Designing a minibinder against YbeY

The target was the endoribonuclease YbeY from Cellvibrionales.

Target sequence: MSLDTLLFNLLSALMKNMKKQNNLALKSLYLHVQRESAHIQKPSDEELTHWAMTTISFLKTPNTKQELTIRIVNKAESARLNKVFSGKNYATNVLAFPFCAITPRPMAILGDLLICAPIIREEAKAEGKEITAHWAHILVHGLLHLLGFDHKTDSEAKDMESLEAKIMLKLEFPSPFELTSELV

Starting binder: SIDFESMSAEEAEELARRLLEEGDAMLEEDAGLDPDDPDDRARKAELMPMIMDNIPDAKIAMARKRLLQ

Structure prediction before any mutation:
């Protein structure tokens, strides 16, 4: 049995089990949050769920249950995992790992987001952003990558930024791209 | 604690398979437990976090294997 099939079967069985037991299985999203730093300010599971659900609602996705894993990590773990996945020797604010296997069931496994809480805090401070707004933006950004958006060209970047701004405004946060408008 | 960076493609595959098969075995154990028995309820509560903890490491090992090909 392939590793992809083993993983799909395991996730499918877990989601059925959690559906019977659990509050985090809201509407069409299953969210799994793993936290490696309890003393760093980070969003609640409810905030993470709300931001993810709002992002998905902007996309005309099938009426299919979706699975997302968020792992909140420190700098050392982010750098280590960035090296494993990308060959890069530095920590980053978010790593997005899409699940690319073809699934035979009506469940979409989006993949994993590894979010580095210390970097989120540092970036918010350096850019003069409210920390909760910056968390929301990084989650929205990473989730759009899992949903197939990219920013390799100027046109793609503009389209992705426009969508991010719309989602952030729906969440009642400022556009993440308005810093220069405050200076002008 | 897992040293993914030193793994060969074969070692990464073996780790991913072991973690996923362990998760499946724990799910099979969970399915055989009686939710009305207090001891079985306690065991079910132990098993689910253990299964959930294997998945990220299995995904990382799978990604490492693909990178190394």
């Amino acid at each position: 049995m392939s590793l992809d099939t083993l993983l799909f079967n395991l996730l499918s069985a877990l989601m059925k089990n959690m559906k019977k037991q659990n509050n985090l299985a809201l509407k069409s999203l299953y969210l799994h949050v793993q936290r490696e730093s309890a003393h760093i300010q980070k969003p609640s599971d409810e905030e993470l769920t709300h931001w993810a659900m709002t992002t998905i609602s902007f996309l005309k996705t099938p009426n299919t249950k979706q699975e997302l894993t968020i792992r909140i990590v420190n700098k050392a773990e982010s750098a280590r995992l960035n090296k494993v996945f990308s060959g890069k020797n530095y920590a980053t604010n978010v790593l997005a790992f899409p699940f690319c296997a073809i699934t035979p069931r009506p469940m979409a496994i989006l993949g994993d987001l590894l979010i580095c809480a210390p970097i989120i805090r540092e970036e918010a401070k350096a850019e003069g952003k409210e920390i909760t707004a910056h968390w929301a933006h990084i989650l929205v950004h990473g989730l759009l990558h899992l949903l197939g958006f990219d920013h390799k060209t100027d046109s793609e970047a503009k389209d992705m930024e426009s969508l991010e701004a719309k989602i952030m405004l729906k969440l009642e946060f400022p556009s993440p791209f308005e810093l220069t408008s405050e200076l002008v | 604690s897992i040293d993914f960076e030193s793994m060969s493609a074969e070692e990464a595959e073996e780790l991913a398979r072991r973690l996923l098969e362990e998760g499946d075995a724990m799910l099979e154990e969970d399915a055989g437990l009686d939710p009305d028995d207090p001891d079985d309820r306690a065991r079910k509560a132990e098993l689910m976090p253990m299964i959930m903890d294997n998945i990220p490491d299995a995904k990382i090992a799978m990604a490492r294997k693909r990178l190394l090909q």

Every structure here was computed, so each effect on binding is a prediction rather than a measurement.

1. The first mutant carried P56F, in the binder's second helix, where proline had rested against the target's Q34. It ranked far higher than the start and became the working design. The phenylalanine reached the target's R71, L81 and L114. Its ring probably covered a greasy patch beyond proline's reach, and removing proline may also have steadied the helix.

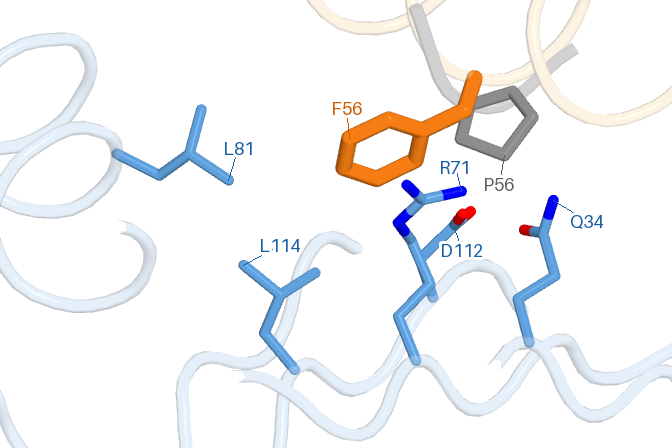
P56F near target Q34, R71, L81 and L114, with the old side chain gray, the new one orange and target residues blue. In every panel, a dashed line is a polar contact in that particular model; the text follows the consensus of the predictions, so the two can differ.

2. Next came R17Y+F56L. R17, in the first helix, had hydrogen-bonded to the target's M1 backbone and touched L3 and L6, while F56 lay against R71, L81 and L114. This mutant ranked lower. Tyrosine lost target L6, and leucine traded L81 and L114 for F97. Thinner packing at either position could have been responsible.

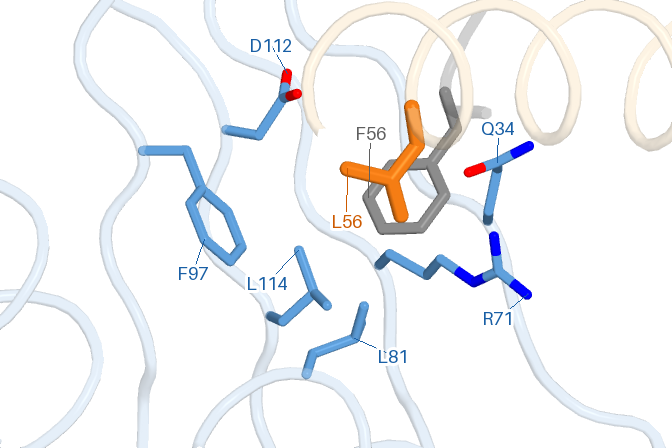
F56L with target R71, L81, F97 and L114.

3. In D30Y+M52F, the aspartate had hydrogen-bonded to the target's N17, and the methionine had touched its L14 and H32. The ranking hardly moved, and the working design stayed. Phenylalanine added target M18 and Y30, but the binder's new tyrosine only grazed Q21. Extra packing may have offset the lost hydrogen bond.

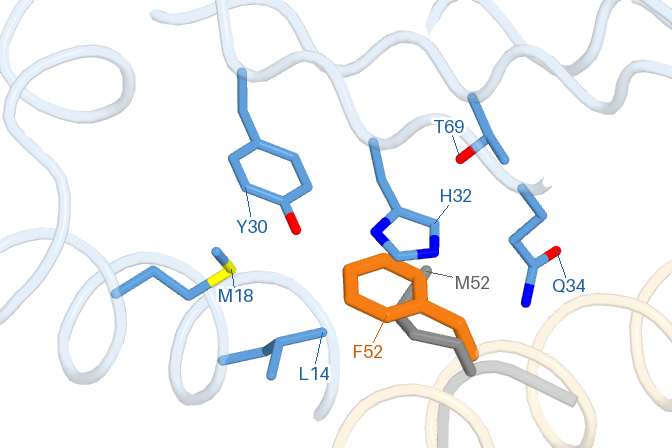
M52F with target L14, M18, Y30 and H32.

4. R17P+M62H replaced the arginine beside the target's M1, L3 and L6, and a second-helix methionine touching L3, D4 and L7. It ranked far lower, with no reliable placement on the target. Proline may have disrupted the first helix, and histidine may have been too polar for those leucines.

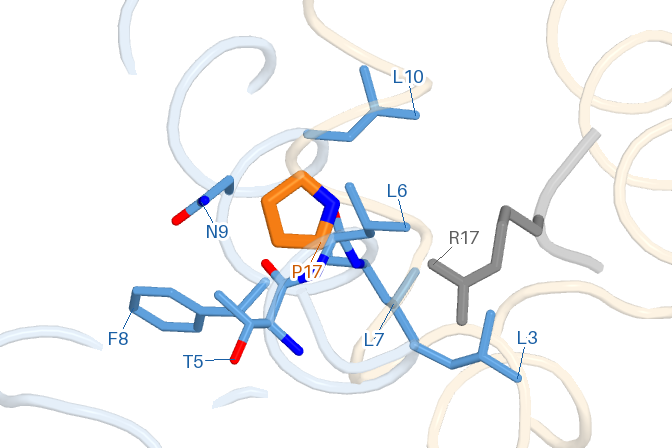
R17P overlaid on the earlier pose, near target L3, L6 and L7.

5. R17Y+K59H changed that arginine again, along with a lysine that touched the target's L7 and formed a salt bridge with D112. The result was a lower rank. Tyrosine preserved the arginine's contacts, while histidine hydrogen-bonded to target D112 and met F97, F99 and G111. Losing the salt bridge was a plausible cost, though R17Y could have contributed.

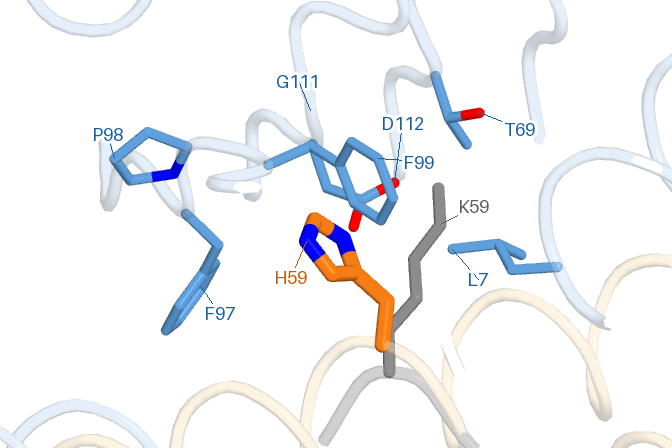
K59H with target L7, F97, F99 and D112.

6. L20E+F56W altered a first-helix leucine lying on the target's L6 and L7, and the ring on R71, L81 and L114. The mutant ranked far lower and yielded no trustworthy complex. A charge among leucines was likely costly, and tryptophan may have been too bulky.

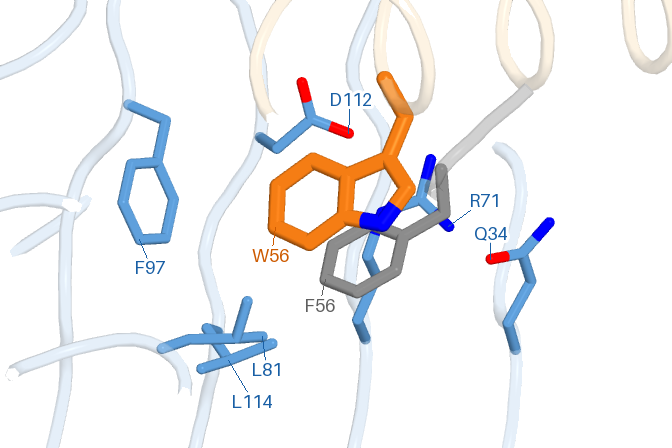
F56W with target R71, L81, F97 and L114.

7. M52W alone replaced the methionine touching the target's L14 and H32. It ranked higher and was carried forward. Tryptophan lay against target L11, L14 and Y30, and its broad ring probably buried more nonpolar surface. Elsewhere, binder K59 gained a hydrogen bond to target T69, while binder D30 lost its bond to N17.

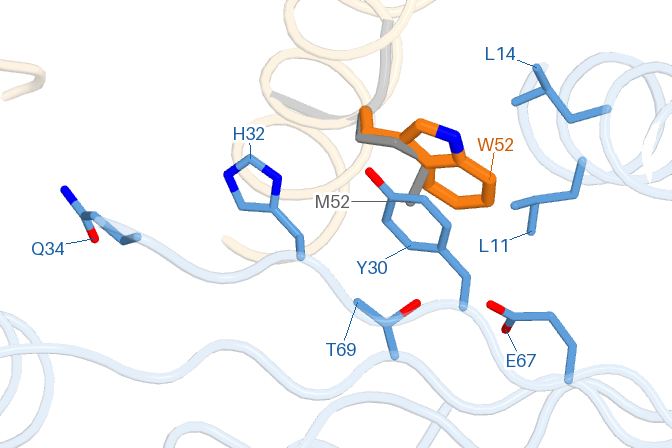
M52W with target L11, L14, Y30 and H32.

8. W52K put lysine where that ring had met the target's L11, L14 and Y30. Down went the ranking. The lysine touched only target Q34, with a backbone hydrogen bond, which apparently could not make up for leaving the leucines.

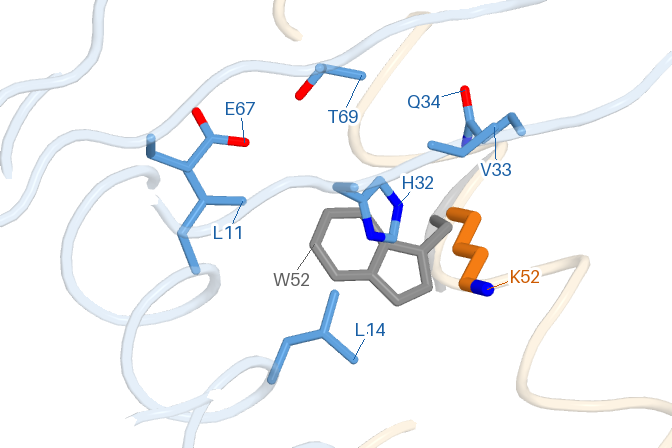
W52K with target L11, L14 and Q34.

9. In L20V+M62L, the original leucine had touched the target's L6 and L7, and the methionine L3, D4 and L7. This pair ranked lower. Valine kept both partners and added target L10, but the new leucine retained only L3. Methionine's longer, flexible chain may have fitted better, although the replacements were not tested separately.

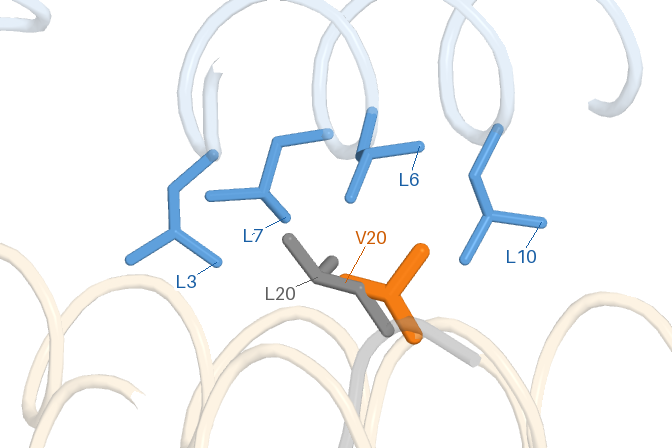
L20V with target L3, L6, L7 and L10.

10. L20N+L67F changed the same first-helix leucine and one near the binder's end that touched the target's F85. It ranked far lower, and its position on the target was uncertain. As with glutamate earlier, a polar residue facing target L6 and L7 was a likely cause, but neither had been tried alone.

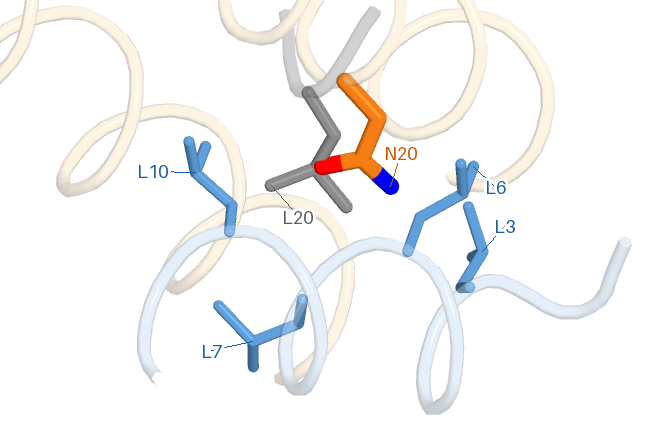
L20N overlaid on the earlier pose, near target L6 and L7.

11. F4H+I60T replaced a phenylalanine in the binder's opening loop, against the target's R80 and V84, and a second-helix isoleucine against F85 and F97. The mutant ranked far lower. Histidine kept only V84 and threonine only F85, and binder I2 lost its backbone hydrogen bond to target R80. Two smaller, more polar residues probably loosened this flank.

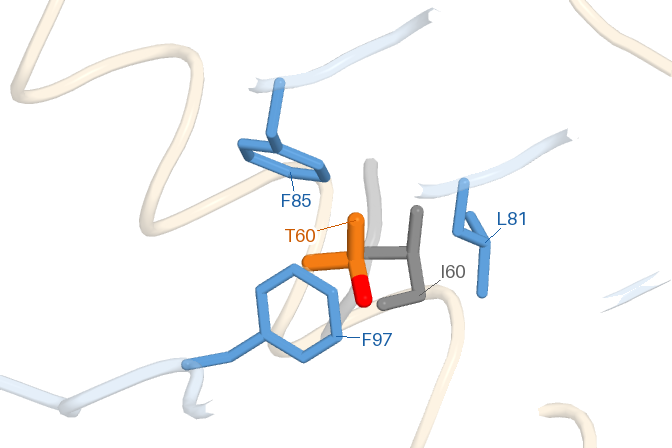
I60T with target L81, F85 and F97.

12. In L27F+P49K, the first-helix leucine had touched the target's L10, A13 and L14, while the second-helix proline had no lasting partner. The pair ranked higher and became the working design. Phenylalanine covered target A13, L14 and N17, and lysine formed a salt bridge with E36. The ring, the charge pair or the removal of a helical proline could each have helped.

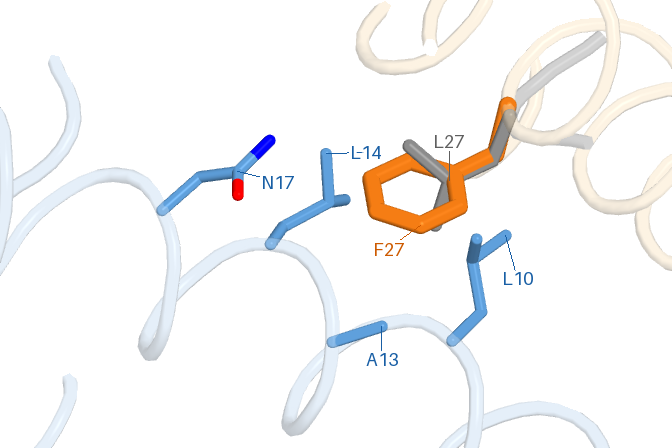
L27F with target L10, A13, L14 and N17.

13. D24Q+W52F changed a first-helix aspartate that brushed the target's L6 and L10, and the tryptophan, which now touched L11, L14 and H32 and made a backbone hydrogen bond to Q34. A lower rank followed. Glutamine merely grazed L10, while phenylalanine lost L11 and the hydrogen bond. The smaller ring seemed the likelier cause.

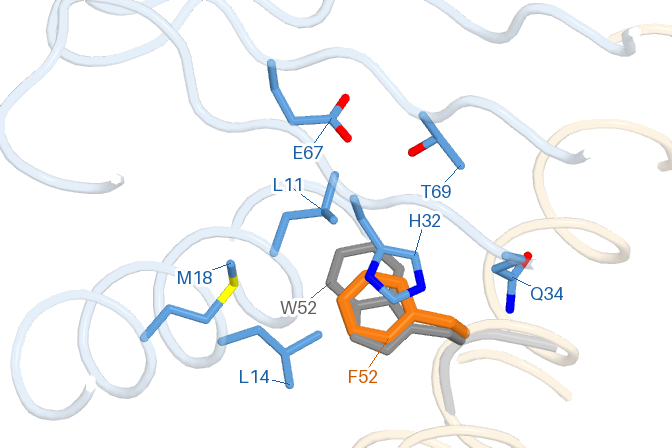
W52F with target L11, L14, H32 and Q34.

14. K49E reversed the charge of the lysine paired with the target's E36. It ranked lower. Glutamate found no steady partner and was probably repelled by E36, particularly with the binder's acidic D53 already close by.

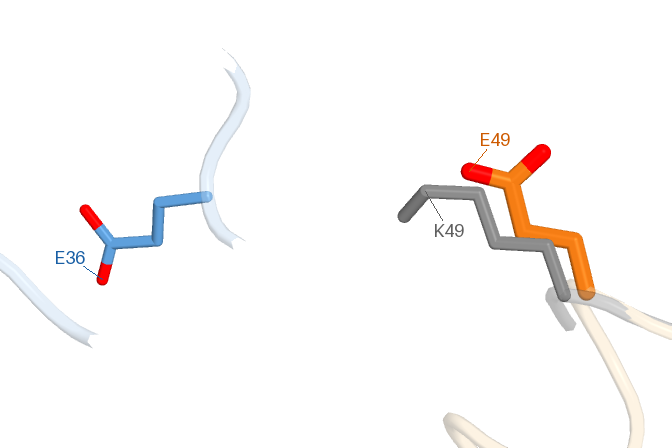
K49E with target E36.

15. D24W+I55L replaced the aspartate skimming the target's L6 and L10, and a second-helix isoleucine resting on L10 and L11. This mutant ranked far lower, leaving no dependable structure of the complex. Tryptophan may have crowded the interface, or leucine's different branching may have spoiled the fit.

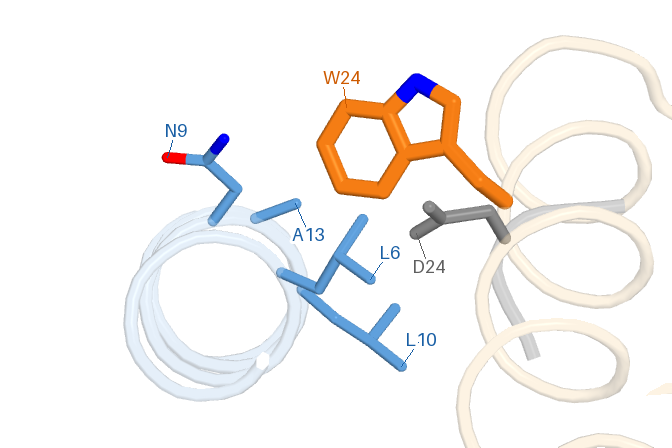
D24W overlaid on the earlier pose, near target L6, L10 and A13.

16. A16F+R17M changed two first-helix neighbours that both touched the target's L3, the arginine also hydrogen-bonding to the M1 backbone. The rank was far lower, and the binder could not be placed with confidence. Perhaps the ring did not fit where alanine had, and methionine could not supply arginine's side-chain hydrogen bond.

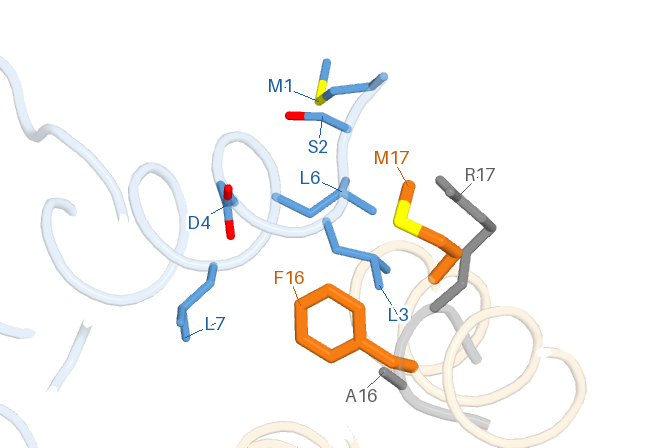
A16F+R17M overlaid on the earlier pose, near target M1, L3 and L6.

17. A63L+L67R replaced two residues late in the second helix, both touching the target's F85. The mutant ranked higher and took over as the working design. The new leucine reached target F97 and F99, arginine stayed on F85, and binder R66 gained a salt bridge with target D4. Fuller packing against the aromatic rings plausibly contributed.

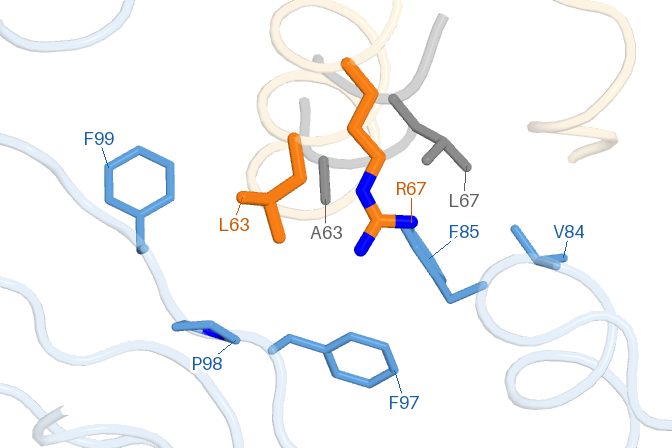
A63L+L67R with target F85, F97 and F99.

18. E13Q+L63A changed a first-helix glutamate touching the target's L3, and the leucine on F97 and F99. It ranked lower. Glutamine kept L3, but alanine touched only F85, and binder M62 also lost target F99. That supported a role for leucine at 63, although E13Q was not excluded.

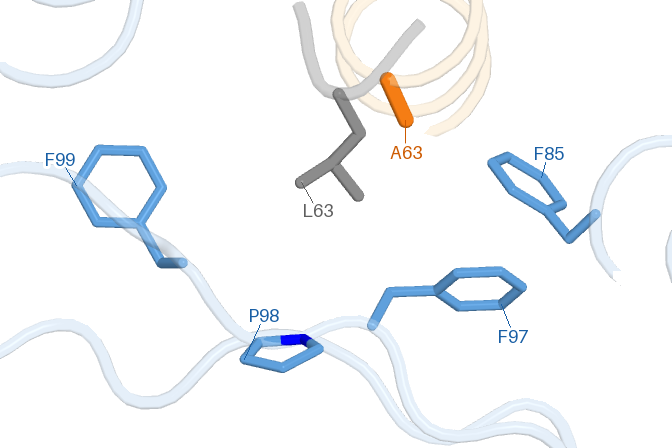
L63A with target F85, F97 and F99.

The best design was mutant 17, which carried L27F+P49K+M52W+F56 from earlier rounds together with A63L+L67R. It ranked far higher than the start, with a confidently predicted interface.

Final binder: SIDFESMSAEEAEELARRLLEEGDAMFEEDAGLDPDDPDDRARKAELMKMIWDNIFDAKIAMLRKRRLQ

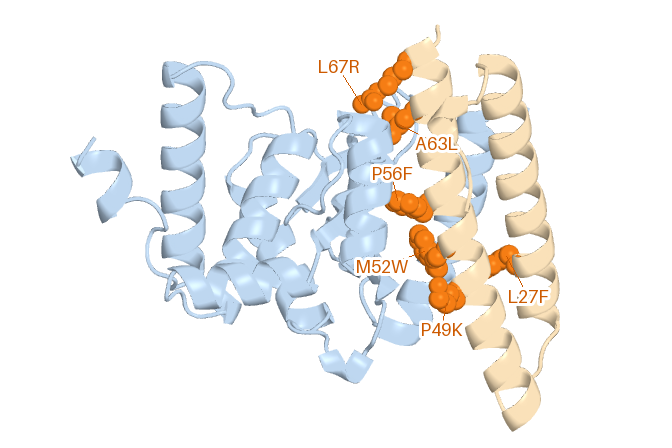
The final complex, with the target pale blue, the binder pale orange and side chains that differ from the start as orange spheres.

The predictions favored broad nonpolar coverage of this target. The clearest preferences were phenylalanine at binder position 56, against target R71, L81 and L114, and tryptophan at 52, against L11 and L14. Paired replacements suggested keeping binder L20, F27, I55 and M62 along the target's leucine-rich first helix, and F4, I60 and L63 over its V84, F85, F97 and F99.

Around that core, the models favored binder R17 hydrogen-bonding to the target's M1 backbone, K59 paired with target E67 and D112, and R66 paired with target D4. Lysine was preferred to glutamate at binder position 49, although its salt bridge was absent from the final model.

The predictions argued against proline at binder position 56, lysine at 52 and glutamate at 49. Less certainly, because other replacements came with them, they disfavored polar residues at 20, 60 and 62, proline at 17, and large rings at 16 and 24.